# Side-chain swaps in a minibinder against the ferric uptake regulation protein

The target is the ferric uptake regulation protein: MKKEKLIEQLKQIVKIKGLKYTKQREIVLEVVNKSKKHLTTEEIYNHIKKKGIDQNIGIATVYRSLLFLEEVALISSITLEKGIKKYEINNETHHDHLVCIRCDKIIEFINETIENEQKNIARSYGFELMDHTMYLYGVCKDCKND

The starting minibinder is: SPKNLTRAEREANEAASMRITGQVMELARTGGATLEKIATLRAQLRALPWPSRTARLGLMLLDDLEKEVRAQ

The two are predicted to dock like this:
């Protein structure tokens, strides 16, 4: 998603809810947006420190920013086996996830046959399918060869 | 990787790490941290037989929370 549109969304949400807009929330949102992959709290913090984006930001501030951004649905998370969360931009394009249980690698995919079968299953039980979330847990090729 | 721990000990260590770090995260979320609560949770994490990734995150959060409390 374009940076300018995403920041405008954050400003509108904060204004509507009567909440404080902070530079730290903007920084965290931008890091998640630019990564194109799923990042943990620590990875986001380390990126901000390594790139010198904000020398004074603390990891607790990063964590609180992620909680806020998830609450307002600008980002979403996947909870890994040990309770560690990885974050991504909450975009309009639907995708499902393959998760490696050994290295926490996440691969995004879309498969039309799976999407259609999910609709067929919902319909067979009298549901109109509105949304779904699917995670496939396994061992990636790199970990399988170790 | 905790080479000297059994499977059961590793699982117990991870469960304890998650429980204690969850309490740290709750303090970060609510803003109720005090130096006494921070010291207690730090001691609990440091008493674990293995410094899991989750426990290390908890310690990093506690260090930052302490800085915040002392700056008030």
């Amino acid at each position: 998603m374009k940076k300018e549109k995403l920041i405008e969304q954050l400003k509108q949400i904060v204004k509507i809810k009567g909440l404080k807009y902070t530079k730290q929330r903007e920084i965290v949102l931008e890091v998640v947006n630019k990564s194109k992959k799923h990042l943990t709290t620590e990875e986001i913090y380390n990126h901000i420190k390594k790139k010198g984006i904000d020398q004074n930001i603390g990891i607790a501030t990063v964590y609180r920013s992620l909680l806020f951004l998830e609450e307002v649905a600008l980002i979403s998370s996947i909870t890994l086996e040990k309770g560690i969360k990885k974050y991504e931009i909450n975009n309009e394009t639907h995708h499902d996830h393959l998760v490696c249980i050994r290295c926490d690698k996440i691969i995004e995919f879309i498969n039309e046959t799976i999407e259609n079968e999910q609709k067929n299953i919902a319909r067979s039980y009298g549901f109109e399918l509105m949304d779904h979330t699917m995670y496939l847990y396994g061992v990636c090729k790199d970990c399988k060869n170790d | 990787s905790p080479k000297n721990l059994t499977r059961a000990e590793r699982e117990a260590n991870e469960a304890a790490s998650m429980r204690i770090t969850g309490q740290v995260m709750e303090l970060a979320r609510t803003g109720g941290a005090t130096l006494e609560k921070i010291a207690t949770l730090r001691a609990q994490l440091r008493a674990l037989p293995w410094p899991s990734r989750t426990a290390r995150l908890g310690l990093m959060l506690l260090d930052d929370l302490e800085k915040e409390v002392r700056a008030q």

All structures and binding effects described here are computed, and none has been checked by experiment.

## 1. Leu57→Ala

The binder's Leu57, on helix 3, only grazes target Ile59. With alanine there, the design scores far below the starting sequence, our first template, and has no reliable docked pose. So light a contact hardly explains the loss; perhaps the leucine also supports the binder's own helices.

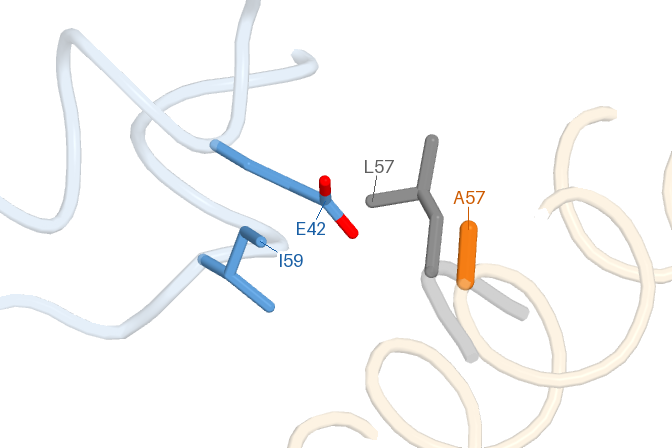
Leu57→Ala near target Glu42 and Ile59, with the old side chain gray, the new one orange and target residues blue. Each close-up shows one of several predicted models, with close polar atoms joined by dashes; the discussion ignores those that don't recur across predictions.

## 2. Arg53→Lys and Glu68→Asp

On binder helix 3, Arg53 rests against target Ile84 and pairs with target Asp104, while Glu68 forms a salt bridge to target Arg64. The calculation strongly disfavors the double swap and cannot place the binder with confidence. Both charges are preserved, so reach or geometry may matter, though either swap could be responsible.

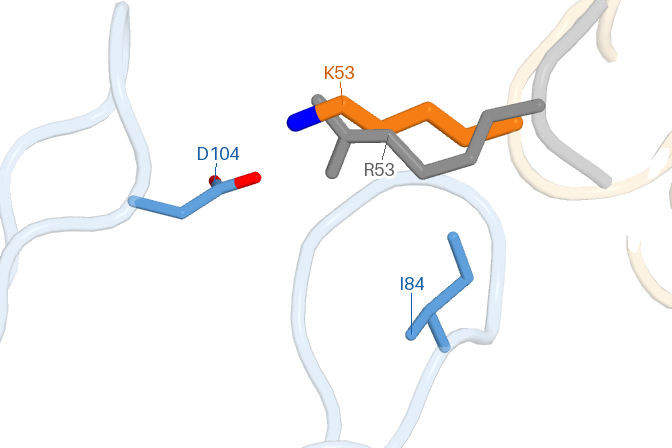
Arg53→Lys with target Ile84 and Asp104.

## 3. Met25→Ile and Leu65→Asp

Met25, on binder helix 1, lies against target Tyr63, and Leu65, on helix 3, brushes target Ala60 and Arg64. This design badly underperforms the template in silico, with no dependable pose. Isoleucine may fit the ring poorly, or aspartate may put a charge where hydrocarbon is needed.

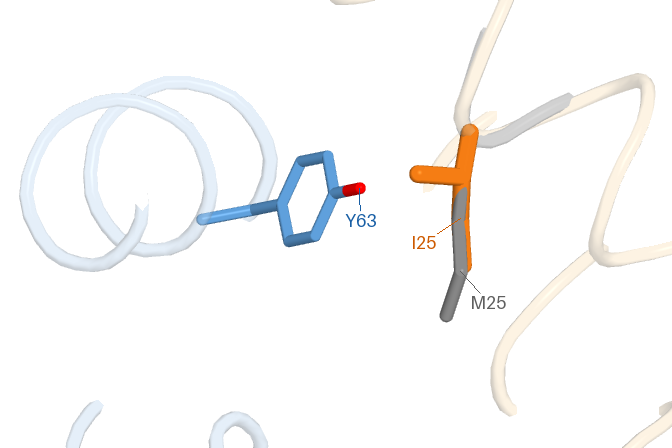
Met25→Ile, overlaid on the template's pose, beside target Tyr63.

## 4. Leu61→Asp

The binder's Leu61 sits midway along helix 3, covering target Ile59 and Ala60. Aspartate scores far below the template. No convincing complex emerges, probably because a carboxylate must shed water to lie on these nonpolar side chains and gets little in return.

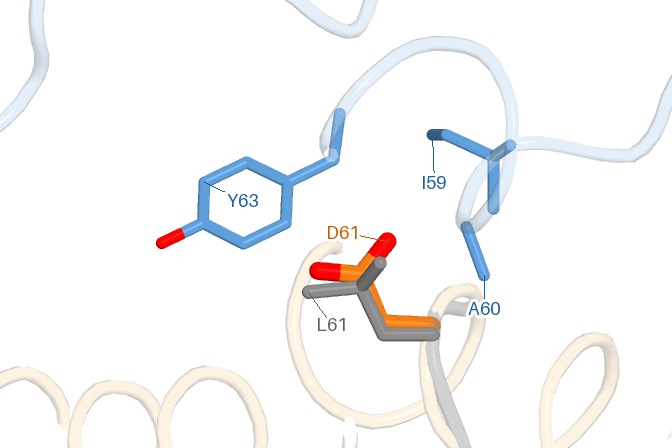
Leu61→Asp, placed on the template's pose, with target Ile59, Ala60 and Tyr63.

## 5. Glu14→Leu and Leu65→Phe

Glu14, on binder helix 1, leans on target Lys82; binder Leu65 just reaches target Ala60 and Arg64. The pair is disfavored by the calculation. Leu14 still meets the lysine, Phe65 settles against the alanine, and binder Arg56 gains a salt bridge to target Glu42. Losing an acid beside the lysine, or accommodating a bulky ring, may outweigh those gains.

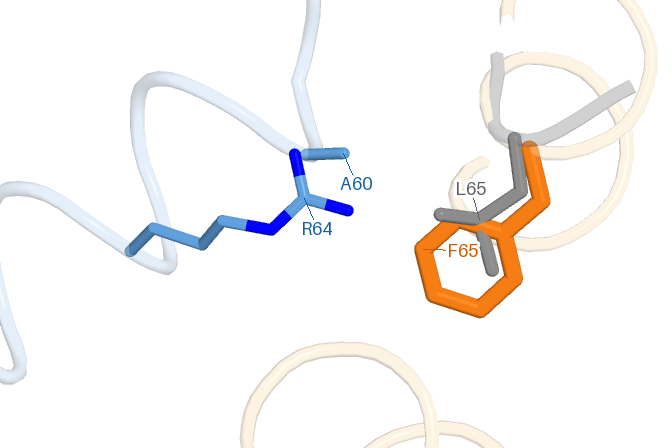
Leu65→Phe beside target Ala60 and Arg64.

## 6. Leu61→Tyr

An aromatic ring now replaces the binder leucine over target Ile59 and Ala60. The design scores below the template. Tyr61 keeps both contacts and adds target Tyr63, but binder Glu14 leaves target Lys82, and binder Arg53 leaves target Ile84 and Asp104. The larger side chain seems to shift the binder, loosening one end of the interface.

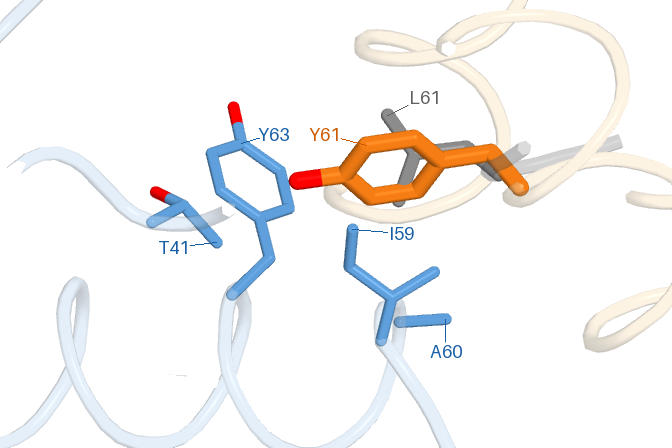
Leu61→Tyr among target Thr41, Ile59, Ala60 and Tyr63.

## 7. Met60→Glu

From helix 3, the binder's Met60 nestles against target Glu42, Tyr45 and Ile59. Glutamate underperforms by a wide margin in silico, leaving the pose uncertain. It likely spoils a hydrophobic fit while bringing negative charge up to the target's own glutamate.

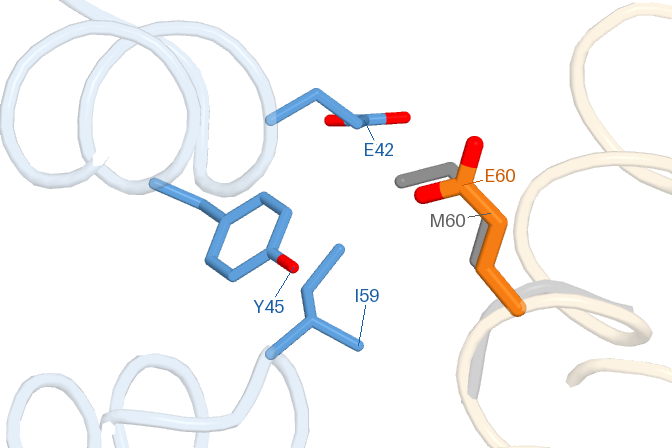
Met60→Glu with target Glu42, Tyr45 and Ile59.

## 8. Met25→Arg and Asp64→Gly

Binder Met25 contacts target Tyr63. Binder Asp64, on helix 3, sits against target Gly58 and Ala60 and hydrogen-bonds to the target backbone at Ile59 and Ala60. Together the swaps score far below the template, and no trustworthy pose results. Glycine cannot make those side-chain hydrogen bonds and tends to weaken helices, a plausible cause, although the arginine may contribute.

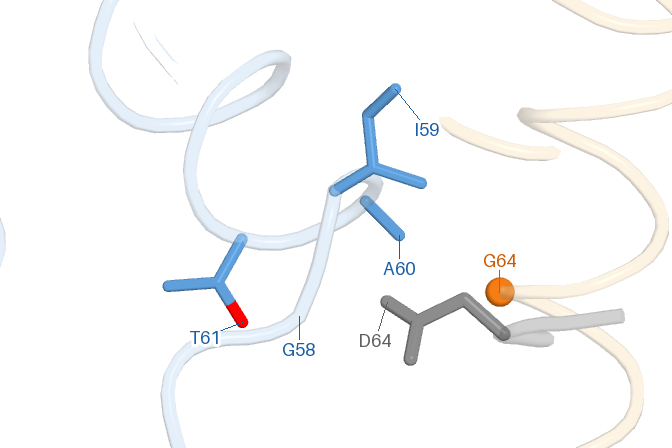
Asp64→Gly near target Gly58, Ile59, Ala60 and Thr61.

## 9. Glu68→Trp

Near the end of helix 3, binder Glu68 pairs with target Arg64. Tryptophan is heavily disfavored by the calculation. The model finds no clear docking arrangement, suggesting that a large neutral ring cannot stand in for the salt bridge.

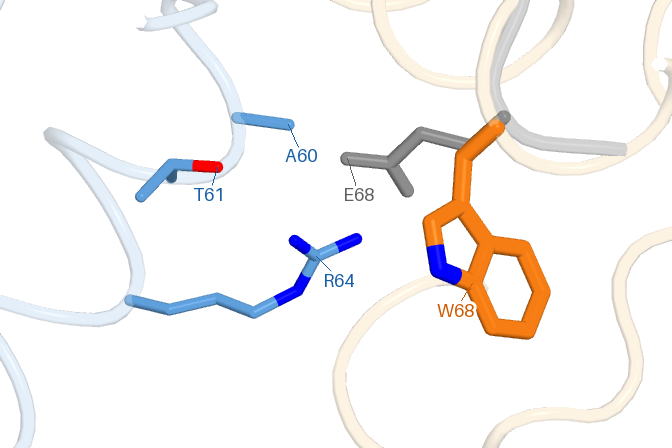
Glu68→Trp, superposed on the template's pose, with target Ala60, Thr61 and Arg64.

## 10. Arg29→Gly and Arg53→Val

Arg29, on binder helix 1, lies along target Leu67, while binder Arg53 engages target Ile84 and Asp104. The result scores far below the template. Gly29 only skims target Tyr63, Arg64 and Leu67, and Val53 keeps the isoleucine contact without the salt bridge. Lost packing and a more flexible helix at position 29 could explain this, but the swaps are not separated.

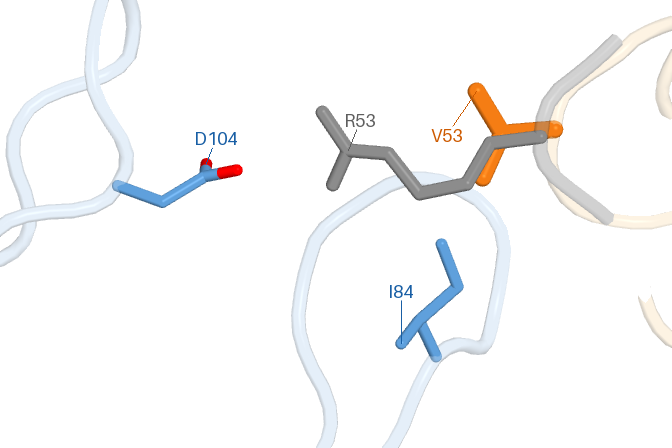
Arg53→Val beside target Ile84 and Asp104.

## 11. Glu14→Asp and Ala28→Val

Both sites are on binder helix 1: Glu14 touches target Lys82, and Ala28 touches target Tyr63 while its backbone hydrogen-bonds to target Arg64. This design greatly outperforms the template in silico, and both swaps are carried forward. Asp14 adds a salt bridge to the lysine. Val28 retains the hydrogen bond and spreads across target Ala60, Tyr63 and Arg64. A better-placed charge, fuller packing or both could supply the gain.

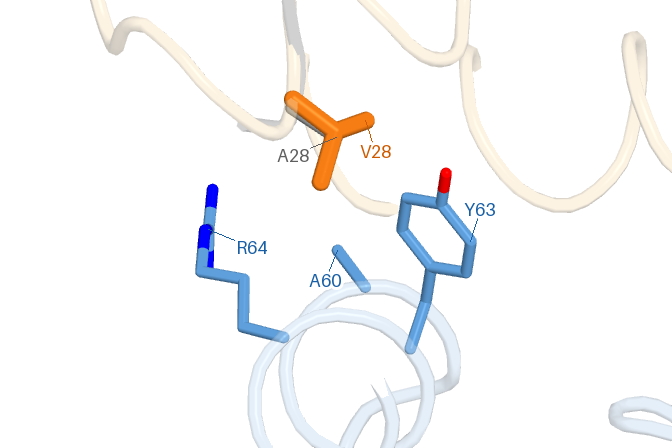
Ala28→Val with target Ala60, Tyr63 and Arg64.

## 12. Met25→Asn

In the new template, binder Met25 still rests on target Tyr63. The calculation disfavors asparagine here. The contact survives, but a shorter polar side chain probably covers the ring less well.

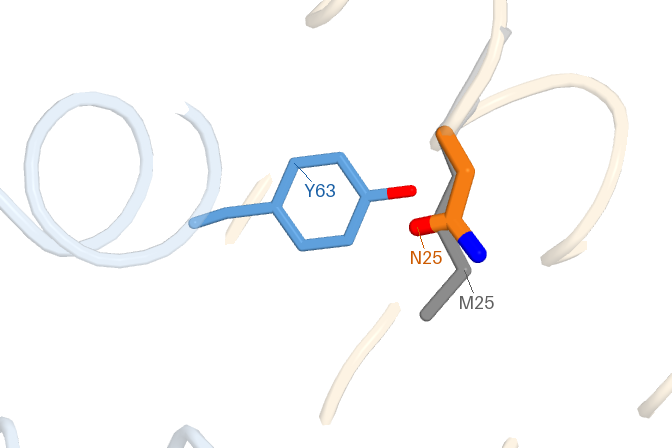
Met25→Asn beside target Tyr63.

## 13. Glu68→Arg

This swap reverses the charge of the binder residue that pairs with target Arg64. The design scores far below the template and lacks a credible pose. An attraction has presumably become a repulsion between two arginines.

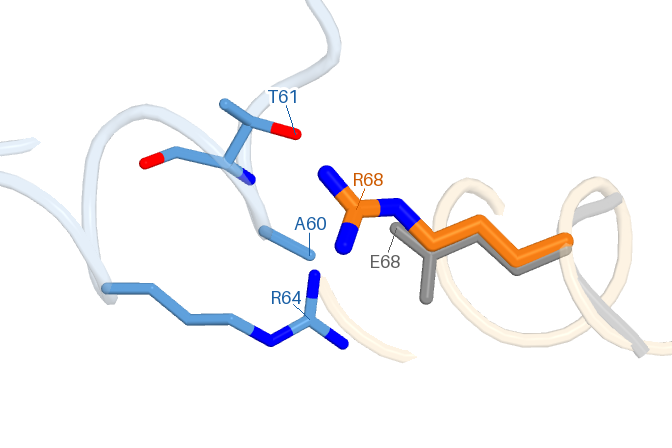
Glu68→Arg, overlaid on the template's pose, near target Ala60, Thr61 and Arg64.

## 14. Met18→Glu and Glu68→Arg

The same reversal opposite target Arg64 comes with a swap at binder Met18, which contacts target Lys82 from helix 1. In silico the combination underperforms severely, again without a settled pose. Arg68 alone is enough to do that, so we learn little about Glu18 except that it provides no rescue.

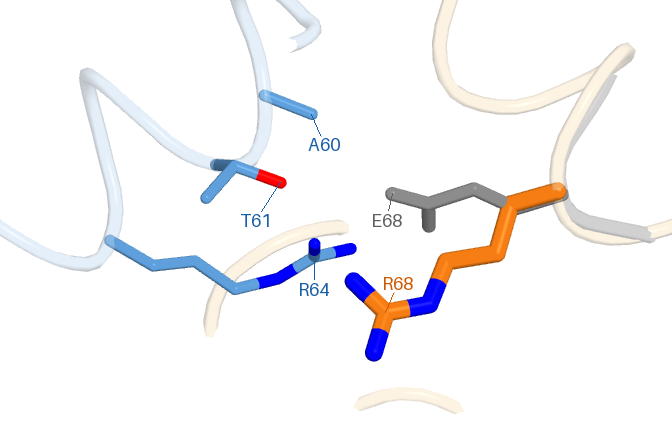
Glu68→Arg from the double swap, set on the template's pose, with target Ala60, Thr61 and Arg64.

## 15. Leu61→Pro

Proline takes the place of the binder leucine that covers target Ile59 and Ala60. The calculation strongly disfavors it and yields no reliable complex. Lacking a backbone amide hydrogen, proline probably distorts helix 3 as well as giving up the leucine's packing.

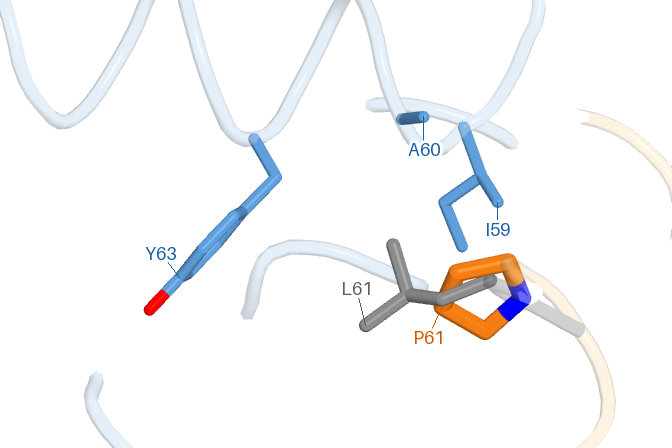
Leu61→Pro near target Ile59, Ala60 and Tyr63.

## 16. Arg53→Trp and Asp64→Gln

Binder Arg53 meets target Ile84 and Asp104; binder Asp64 fits against target Gly58, Ile59 and Ala60, hydrogen-bonding to the backbone of the last two. This pair scores far below the template, with its placement unresolved. Glutamine may be too long to reproduce the aspartate's hydrogen bonds, or tryptophan may crowd its neighbors.

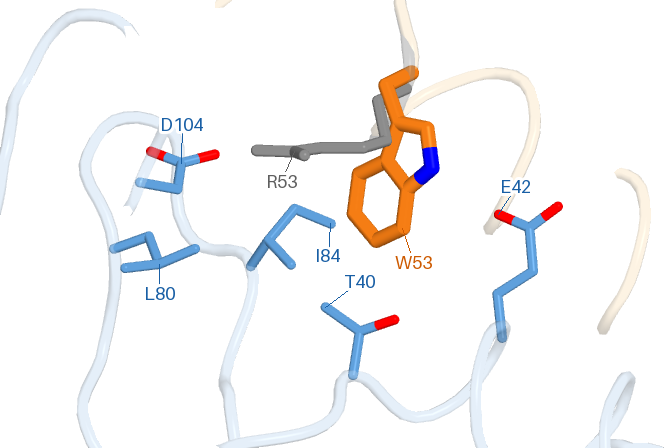
Arg53→Trp, laid on the template's pose, among target Thr40, Glu42, Leu80, Ile84 and Asp104.

## 17. Arg53→Glu

An acid replaces the binder arginine that rests on target Ile84 and pairs with target Asp104. The swap is favored by the calculation and joins the template. Glu53 stays on the isoleucine, loses the salt bridge and sits near the like charge of target Glu42. These contacts do not explain the gain, but they suggest the bridge is dispensable.

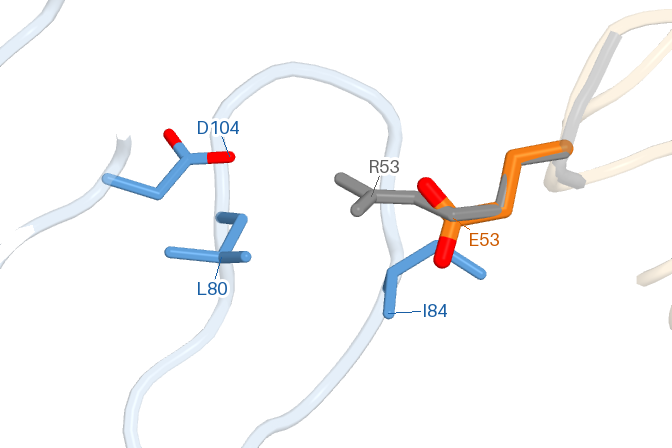
Arg53→Glu with target Leu80, Ile84 and Asp104.

## 18. Met25→Glu

The binder methionine against target Tyr63 becomes glutamate. The design scores about level with the template, which keeps Met25. Glu25 maintains the ring contact, while binder Thr54 and Leu57 pick up target Ile84 and Thr41, respectively. With one more methylene than asparagine, glutamate may better mimic methionine's reach.

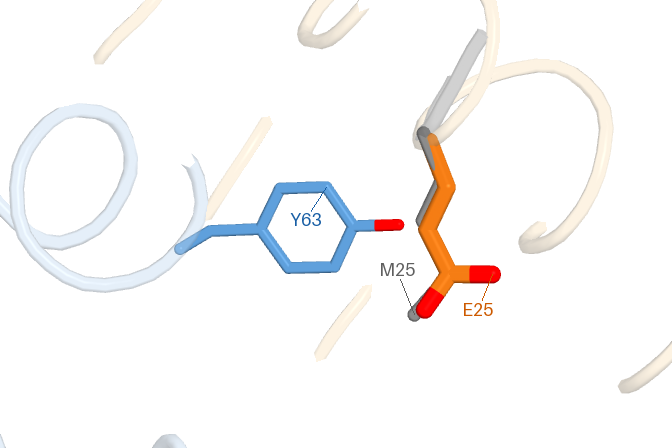
Met25→Glu beside target Tyr63.

## 19. Val28→Ala

Binder Val28, which spans target Ala60, Tyr63 and Arg64, returns to alanine. The calculation has no clear preference, and the template retains valine. Ala28 keeps only the tyrosine contact and the backbone hydrogen bond to the arginine. Valine's extra packing thus seems to add little, pointing to Asp14 as the likelier source of the gain in design 11, although this comparison includes Glu53.

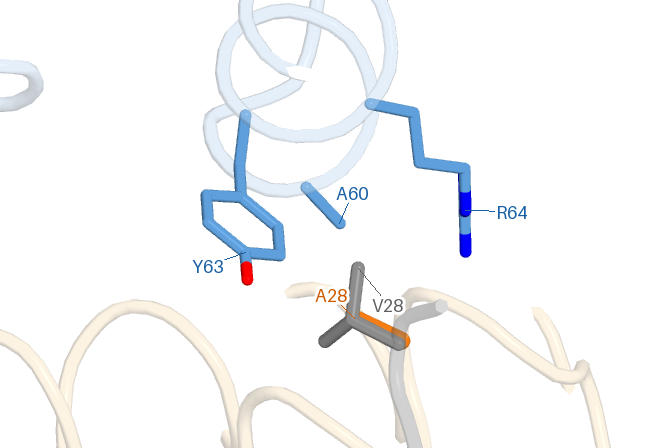
Val28→Ala with target Ala60, Tyr63 and Arg64.

## The best design and what the target wants

Design 17 is the best overall. It carries Glu14→Asp, Ala28→Val and Arg53→Glu, scores far above the start and has a confidently predicted interface.

Its sequence is: SPKNLTRAEREANDAASMRITGQVMELVRTGGATLEKIATLRAQLRALPWPSETARLGLMLLDDLEKEVRAQ

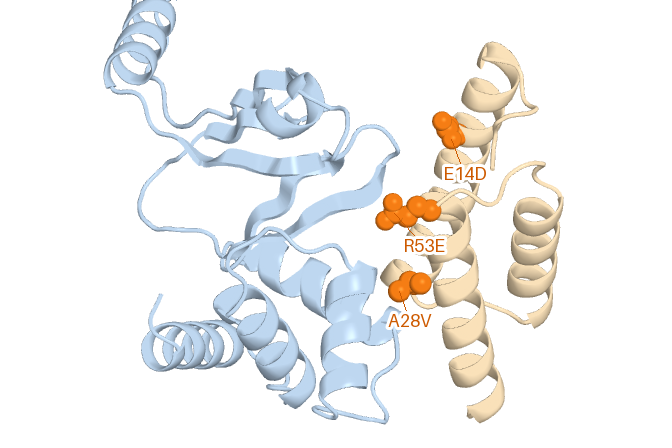
The final complex, with the target pale blue, the binder pale orange and the swapped side chains Asp14, Val28 and Glu53 as orange spheres.

The predictions favor a binder whose helix 3 covers target Ile59 and Ala60 with nonpolar side chains of moderate size: methionine at 60 and leucine at 61, with leucine at 57 alongside. They also favor glutamate at 68, facing target Arg64. Binder Asp64 looks worth keeping for its hydrogen bonds to the target backbone, though it is only ever swapped together with another residue.

On helix 1, the preferred design sets Asp14 and Met18 against target Lys82, and Arg29 against target Leu67. Opposite target Tyr63, methionine or glutamate serves at binder position 25, and alanine or valine at 28. At binder position 53, beside target Ile84, glutamate is preferred to arginine.

For predicted binding, avoid acids at binder positions 60 and 61, proline or tyrosine at 61, alanine at 57, asparagine at 25, and arginine or tryptophan at 68.